Engineer: What is the target, and where is its site?

Analyst: It is the [ribosomal protein bS18]-alanine N-acetyltransferase of Gammaproteobacteria. The site spans a helix, several strands and nearby loops. All structures and binding effects here are computed, not measured.

Engineer: The target sequence is MMPISLMSIEHLDKIHKIDQETNPSPWSFENLKSSLEVGHHGLVSLKNDKVIGFAMFSALPPECHILNIAVDKEYQGMGEGSLLLKYVLKQSKAMRIKKISLEVRINNLKAINFYKSFGFTEDAIRDKYYPGNPREDALLMSTAI

The starting design, an 83-residue minibinder, is MTEEEKEKFEKLIKIAEEAAKELPEEDQEEAKKYLEEKKKKMGKESIYQHFFDLERYFLYGLDGKPYEKAFAKFKKEAKKALS

Predicted complex (target, then binder):
């Protein structure tokens, strides 16, 4: 069985739970559902038929933007995030994407270093991008593929 | 930003302004403010980044609740304008 599958509506409950537990500004179930319904692309990581991670991205060739990528806390540190990102890159290349971008919280050094290891570079700081008190800046990152 | 990119940005913003009319009346003023701030950033980001920002604004940015009608209108017309 492939460890990475296409996201479908049946996965959303588990994806929502992962997002609630990993995302400082979690998406609602309706946000996840609407994203999938409007044609954003989604991948899930499976272990023993359990969703343990996911990625969502929006594509407008020749560019795409990673909207969200997360791994269940119990399975972090095992390379699943890297595998999800590799598949995003693979699927993006098949769609004739030449550039992938994303935002990451400016203080999330672990995630920034993770993306740098895939060749992402820092493009810009986006002031007060993430909701909160206070709002948090984002780092816009991208890579050519 | 090239003249072609400026023209695409102006189309994109007009499309977003029309899509915002599908929002509940109480959210339209907030959307107007957001779009005015976006205009100030025209040359600071690529046209694709502007598209992805606006797409997410209609899907997630209004109190976390998706406004699918406004989003669908925006996405359909914006994809045509940028193709």
């Amino acid at each position: 069985m492939m460890p990475i599958s296409l996201m479908s509506i049946e996965h959303l409950d588990k994806i929502h739970k992962i997002d609630q537990e990993t995302n400082p500004s979690p998406w609602s179930f309706e946000n996840l559902k609407s994203s999938l319904e409007v044609g954003h692309h989604g991948l899930v990581s499976l272990k023993n038929d359990k969703v343990i991670g996911f990625a969502m991205f929006s594509a407008l060739p020749p560019e795409c933007h990673i909207l969200n990528i997360a791994v269940d806390k119990e399975y972090q540190g095992m390379g699943e995030g890297s595998l999800l990102l590799k598949y995003v890159l693979k699927q993006s290349k098949a769609m004739r994407i030449k550039k992938i971008s994303l935002e990451v919280r400016i203080n999330n050094l672990k995630a920034i270093n993770f993306y740098k290891s895939f060749g992402f570079t820092e493009d810009a700081i986006r002031d007060k991008y993430y909701p909160g008190n206070p709002r948090e800046d984002a780092l816009l990152m991208s890579t050519a593929i | 930003m090239t003249e072609e990119e400026k023209e695409k940005f102006e189309k994109l913003i007009k499309i977003a302004e029309e899509a915002a009319k599908e929002l509940p009346e109480e959210d339209q003023e907030e959307a107007k403010k957001y779009l005015e701030e976006k205009k100030k950033k025209m040359g600071k980001e690529s046209i694709y980044q502007h598209f992805f920002d606006l797409e997410r604004y209609f899907l997630y940015g209004l109190d976390g609740k998706p406004y699918e009608k406004a989003f669908a209108k925006f996405k359909k017309e914006a994809k045509k304008a940028l193709s």

How do they meet?

Analyst: Mostly through the binder's third and fourth helices, which reach from target W27 and the helix around S34 to the strand around L60 and the charged residues E103 and R126.

Engineer: True or false: Q49R+Y67R+K75Y strengthens binding to the target.

Analyst: True, predicted binding improves, and this candidate becomes the parent, the design that receives further edits. In helix 3, Q49 hydrogen-bonds to target E103, whereas R49 forms a salt bridge with it and touches L140, though it lies near the positive R126. In helix 4, Y75 trades lysine's hydrogen bond to the target V38 backbone for ring contact with V38 and H40. Loop position 67 makes no lasting contact either way. Charge pairing and added surface could both help, but neither is isolated.

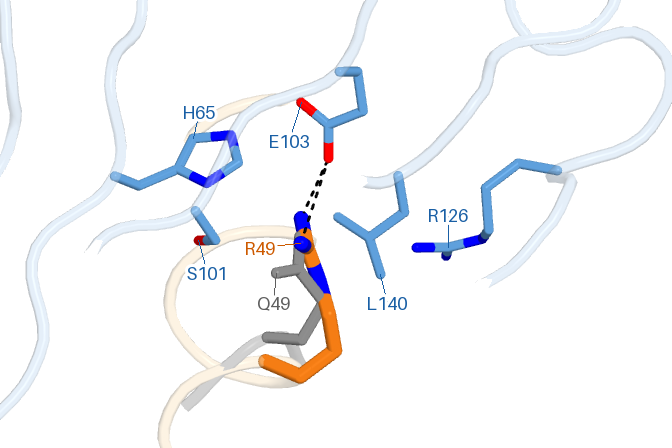
Q49R near target S101, E103, R126 and L140, with the old side chain gray, the new one orange and target residues blue. Each close-up shows one of several predicted models, with close polar atoms joined by dashes; a bond that most other predictions lack is treated as absent in the text.

Engineer: What would you expect L59F to do to binding strength, if anything?

Analyst: Probably nothing, by the prediction, so the parent stays. In helix 3, L59 rests against target W27 and N31. F59 keeps the W27 contact and a backbone hydrogen bond to N31, but its larger ring finds no new partner.

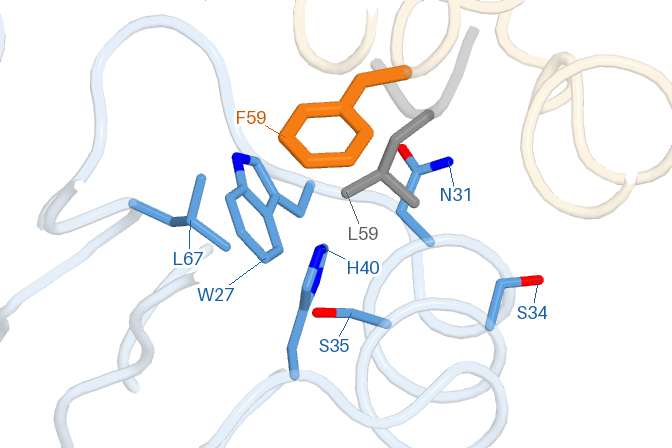
L59F beside target W27, N31, S34 and S35.

Engineer: State how L59F+E68L alters the interaction with the target.

Analyst: The modelled interaction is enhanced, and both edits carry forward. F59 now lies against target W27, N31 and S35. In helix 4, E68 sits against target E30, while L68 touches both E30 and S34. Since L59F alone is neutral, the gain seems to need E68L, alone or with the ring. Removing an acid from beside another acid is a plausible reason.

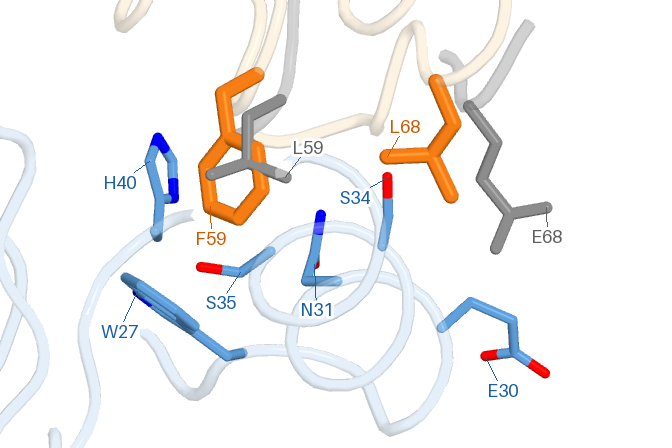
L59F+E68L with target W27, E30, N31, S34 and S35.

Engineer: Does E29K make the association less stable?

Analyst: No, predicted stability is about the same, and the edit is dropped. It reverses a charge in binder helix 2, where neither side chain holds a contact with the target.

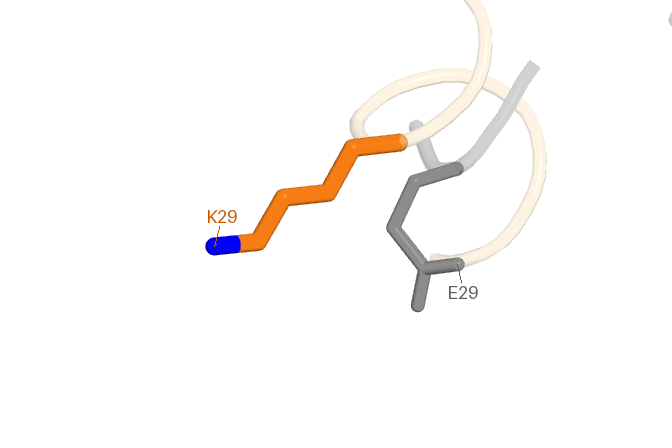
E29K, with no target residue close enough to draw.

Engineer: How does L68V stack up against the parent on binding?

Analyst: Roughly level in the prediction, so leucine stays. Valine is shorter but likewise uncharged and still reaches target E30 and S34, suggesting that either aliphatic side chain fits.

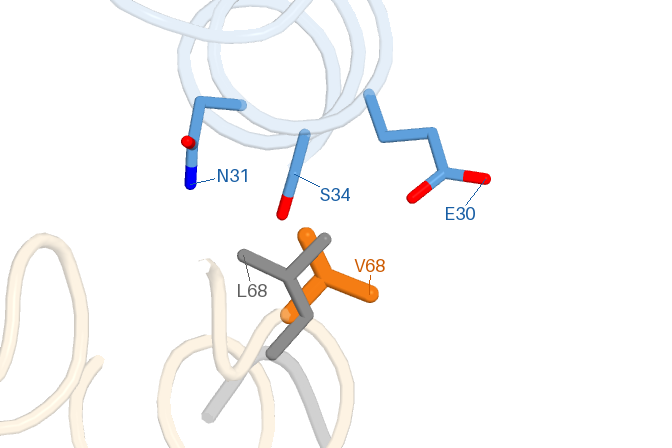
L68V next to target E30, N31 and S34.

Engineer: True or false: E45Q+R49D strengthens binding.

Analyst: False; predicted binding gets weaker, and the parent stands. Binder loop residue E45 has a salt bridge to target R126, which Q45 only grazes. D49 gives up arginine's salt bridge to target E103, hydrogen bond to S101 and contact with L140, and puts a negative charge near E63. The charge reversal looks unfavorable, though either edit could contribute.

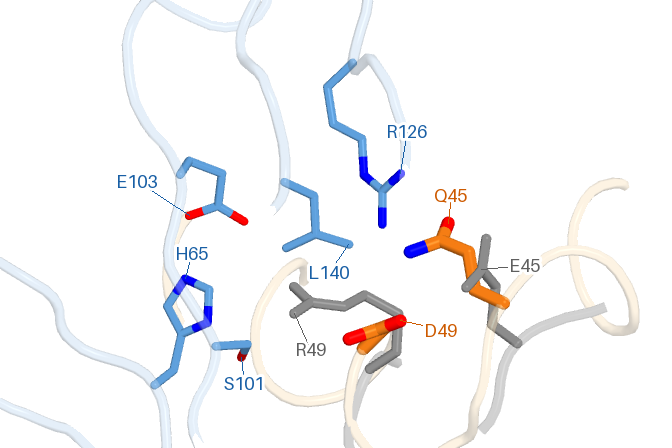
E45Q+R49D near target S101, E103, R126 and L140.

Engineer: What do you expect from F59V+P66L?

Analyst: Much weaker computed binding, so neither edit is kept. V59 retains target W27 but loses the ring's contacts with N31 and S35, along with the backbone hydrogen bond. Binder P66 only brushes target N31, and L66 makes no lasting contact. Valine may be too short, and losing proline may loosen the loop.

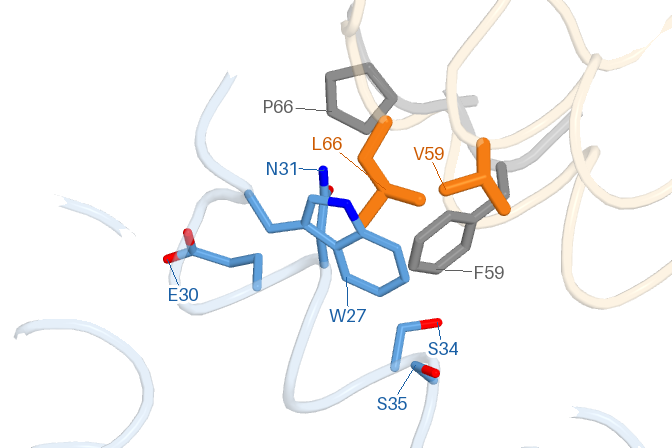
F59V+P66L with target W27, E30, N31 and S35.

Engineer: State how K38R+Y60I alters the interaction.

Analyst: It is predicted to be enhanced, making this the new parent. In helix 2, K38 has no regular partner, while R38 sits near the like-charged target R126. In helix 3, Y60 rests on target W27, which I60 only skims in this model. Binder E45 also loses its salt bridge to R126. These contacts do not explain the gain.

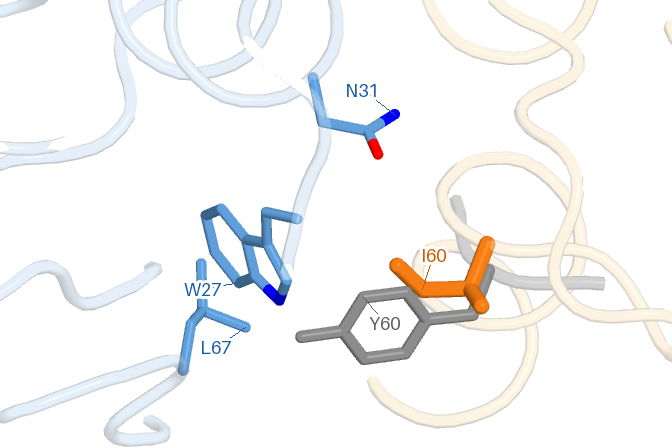
Y60I beside target W27, N31 and L67.

Engineer: Does Y48K+R49M+F59G make the association less stable?

Analyst: Yes, far less stable in the model, and the candidate is discarded. In helix 3, K48 still lies along target L60, P62 and E63, as tyrosine does. M49 touches target H65 and L140 but cannot form the salt bridge to E103. G59 has no side chain to cover target W27, N31 and S35, and glycine tends to destabilize helices. The blame cannot be divided.

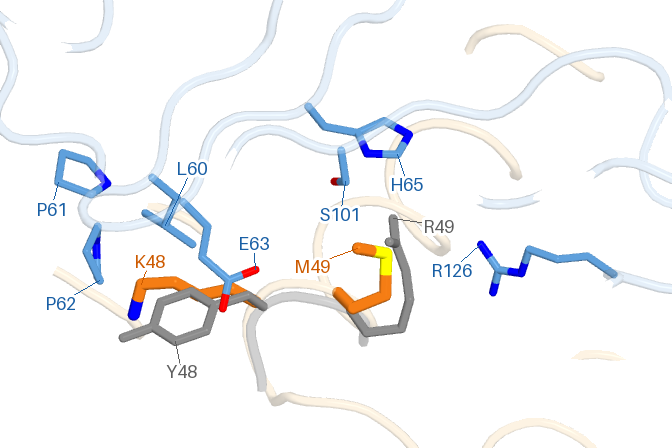
Y48K+R49M with target L60, P62, E63, H65 and R126.

Engineer: How does F51M+F52V compare with the parent?

Analyst: Far behind it on predicted binding, so both phenylalanines stay. In helix 3, F52 spreads across target S58, L60, E63, C64 and H65, whereas V52 reaches only H65. M51 loses the contact that F51 makes with target L60. Together the edits probably leave this strand surface poorly covered.

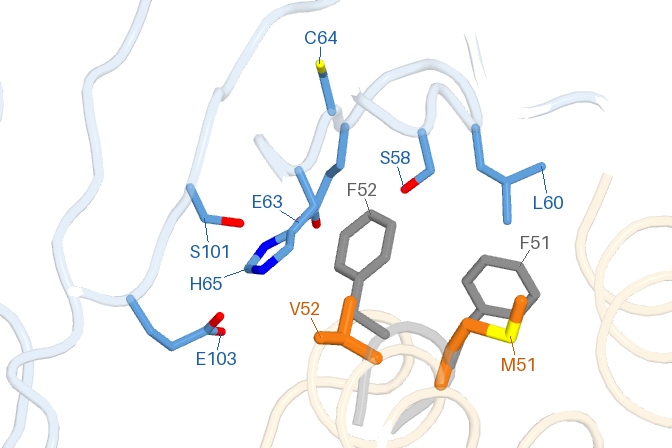
F51M+F52V facing target S58, L60, E63, C64 and H65.

Engineer: True or false: F52K+E55Q+F59Q strengthens binding.

Analyst: False; computed binding gets much weaker, and the parent is unchanged. K52 leaves most of the ring's patch, forming a salt bridge to target E103 and a hydrogen bond to Y129. Q55 preserves glutamate's hydrogen bonds to target H40 and S58. Q59 hydrogen-bonds to target S34, S35 and the N31 backbone but loses W27. The new polar contacts apparently cannot replace the aromatic packing.

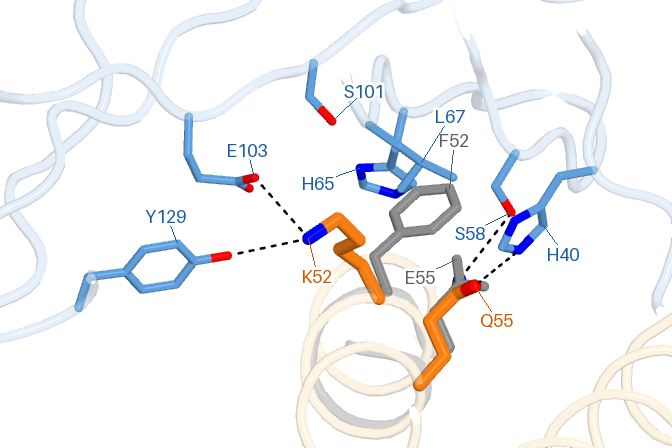
F52K+E55Q with target H40, S58, H65, E103 and Y129.

Engineer: What would F52W+F59Y do to binding, if anything?

Analyst: Probably weaken it, according to the model, so it is set aside. W52 touches the same target strand residues as F52, and Y59 still meets target W27, N31 and S35. Elsewhere, binder K79 loses contact with target L60. The contacts give no clear explanation, though extra bulk or polarity may fit less well.

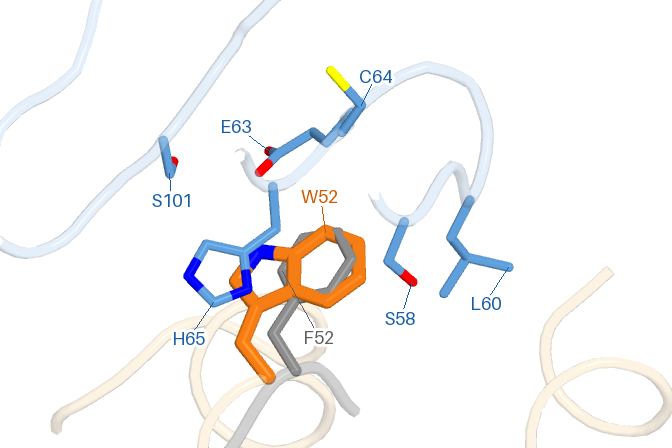
F52W against target S58, L60, E63, C64 and H65.

Engineer: State how F52I+P66V alters the interaction.

Analyst: The predicted interaction is greatly diminished, and neither edit carries forward. V66 touches target N31, as proline does in the parent's model. I52, like valine at that position, keeps only target H65. Hydrophobicity alone seems insufficient there without a flat ring's reach, although the proline edit may also cost something.

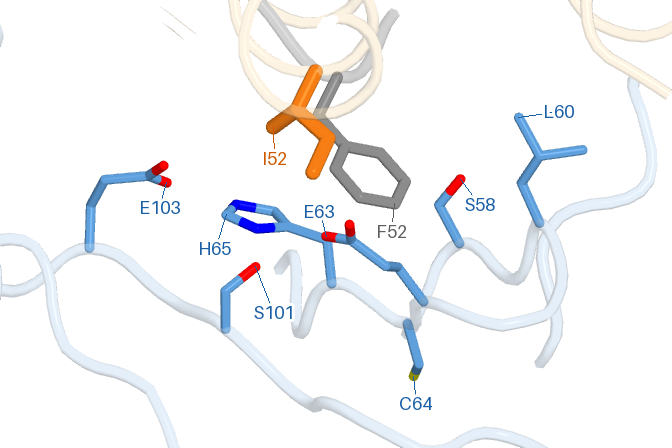
F52I near target S58, L60, E63, C64 and H65.

Engineer: Does S46R+R56H+L68Y make the association less stable?

Analyst: Yes, it is predicted to be less stable, and the parent remains. In the binder loop, S46 hardly reaches target E63, while R46 forms a salt bridge with it but approaches the positive K99. In helix 3, H56 keeps arginine's hydrogen bond and contact with target Y129. Y68 only brushes target E30 and S34, where leucine sits snugly, and binder F52 loses target L60. The lost packing may outweigh the new salt bridge.

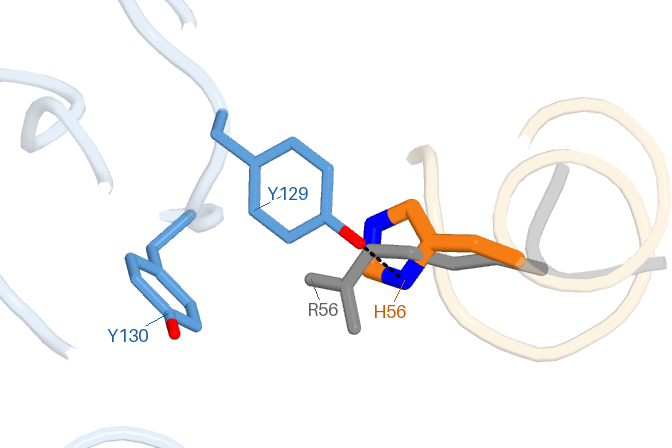
R56H beside target Y129 and Y130.

Engineer: How does A19I stack up against the parent?

Analyst: Ahead of it on predicted binding, so it becomes the parent. Position 19 is in binder helix 1, and neither residue has a lasting target contact. The interface does not explain the gain; a larger hydrophobic side chain might steady the binder's own fold.

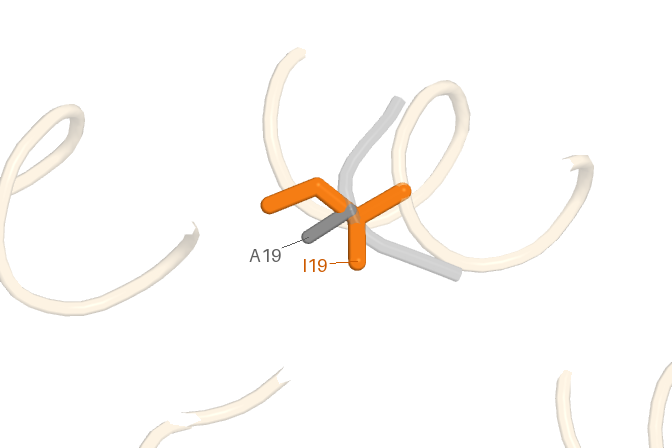
A19I, with no target residue near enough to show.

Engineer: True or false: K79F strengthens binding.

Analyst: False; predicted binding is essentially unchanged, and lysine stays. In helix 4, K79 hydrogen-bonds to the backbone of target A59, while F79 leans on target L60 instead. It looks like an even exchange.

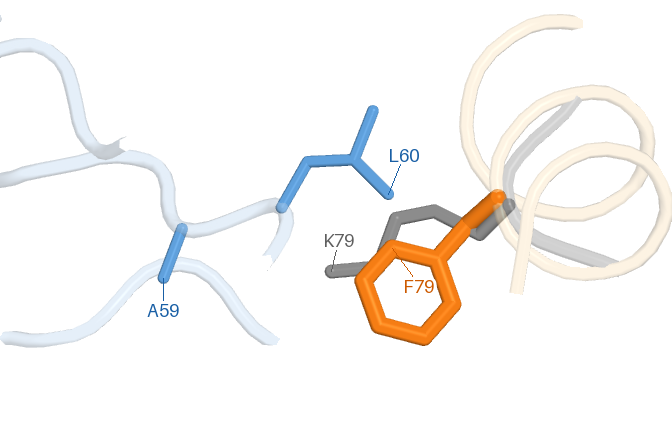
K79F next to target A59 and L60.

Engineer: Which design is best overall?

Analyst: The one carrying A19I+K38R+Q49R+L59F+Y60I+Y67R+E68L+K75Y. It is predicted to bind far better than the start, and its interface is modelled with confidence.

Its sequence is MTEEEKEKFEKLIKIAEEIAKELPEEDQEEAKKYLEERKKKMGKESIYRHFFDLERYFFIGLDGKPRLKAFAKFYKEAKKALS

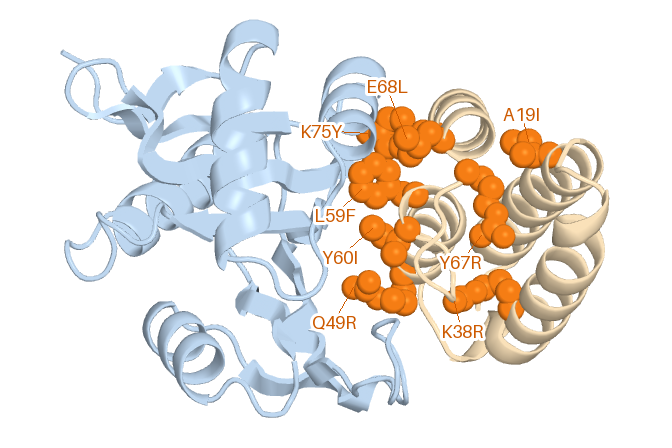
The whole final complex, with the target pale blue, the binder pale orange and side chains that differ from the start as orange spheres.

Engineer: What does this target want from a binder?

Analyst: The predictions favor phenylalanine at binder position 52, covering the target strands around S58 and H65, with Y48 and F51 alongside on target L60. At binder 59 they favor a large hydrophobic side chain against target W27 and N31, phenylalanine in the best design. That design also pairs R49 with target E103, and hydrogen-bonds E55 to target H40 and S58 and R56 to target Y129. Along the target helix, the predictions favor leucine or valine at binder 68, beside E30, while binder F71 and Y75 cover target V38 and H40.

They disfavor candidates with small or polar replacements at binder 52 and 59, larger rings at both, aspartate at 49 or tyrosine at 68, though all of those come with other edits. A new salt bridge is not enough to offset lost packing in these models.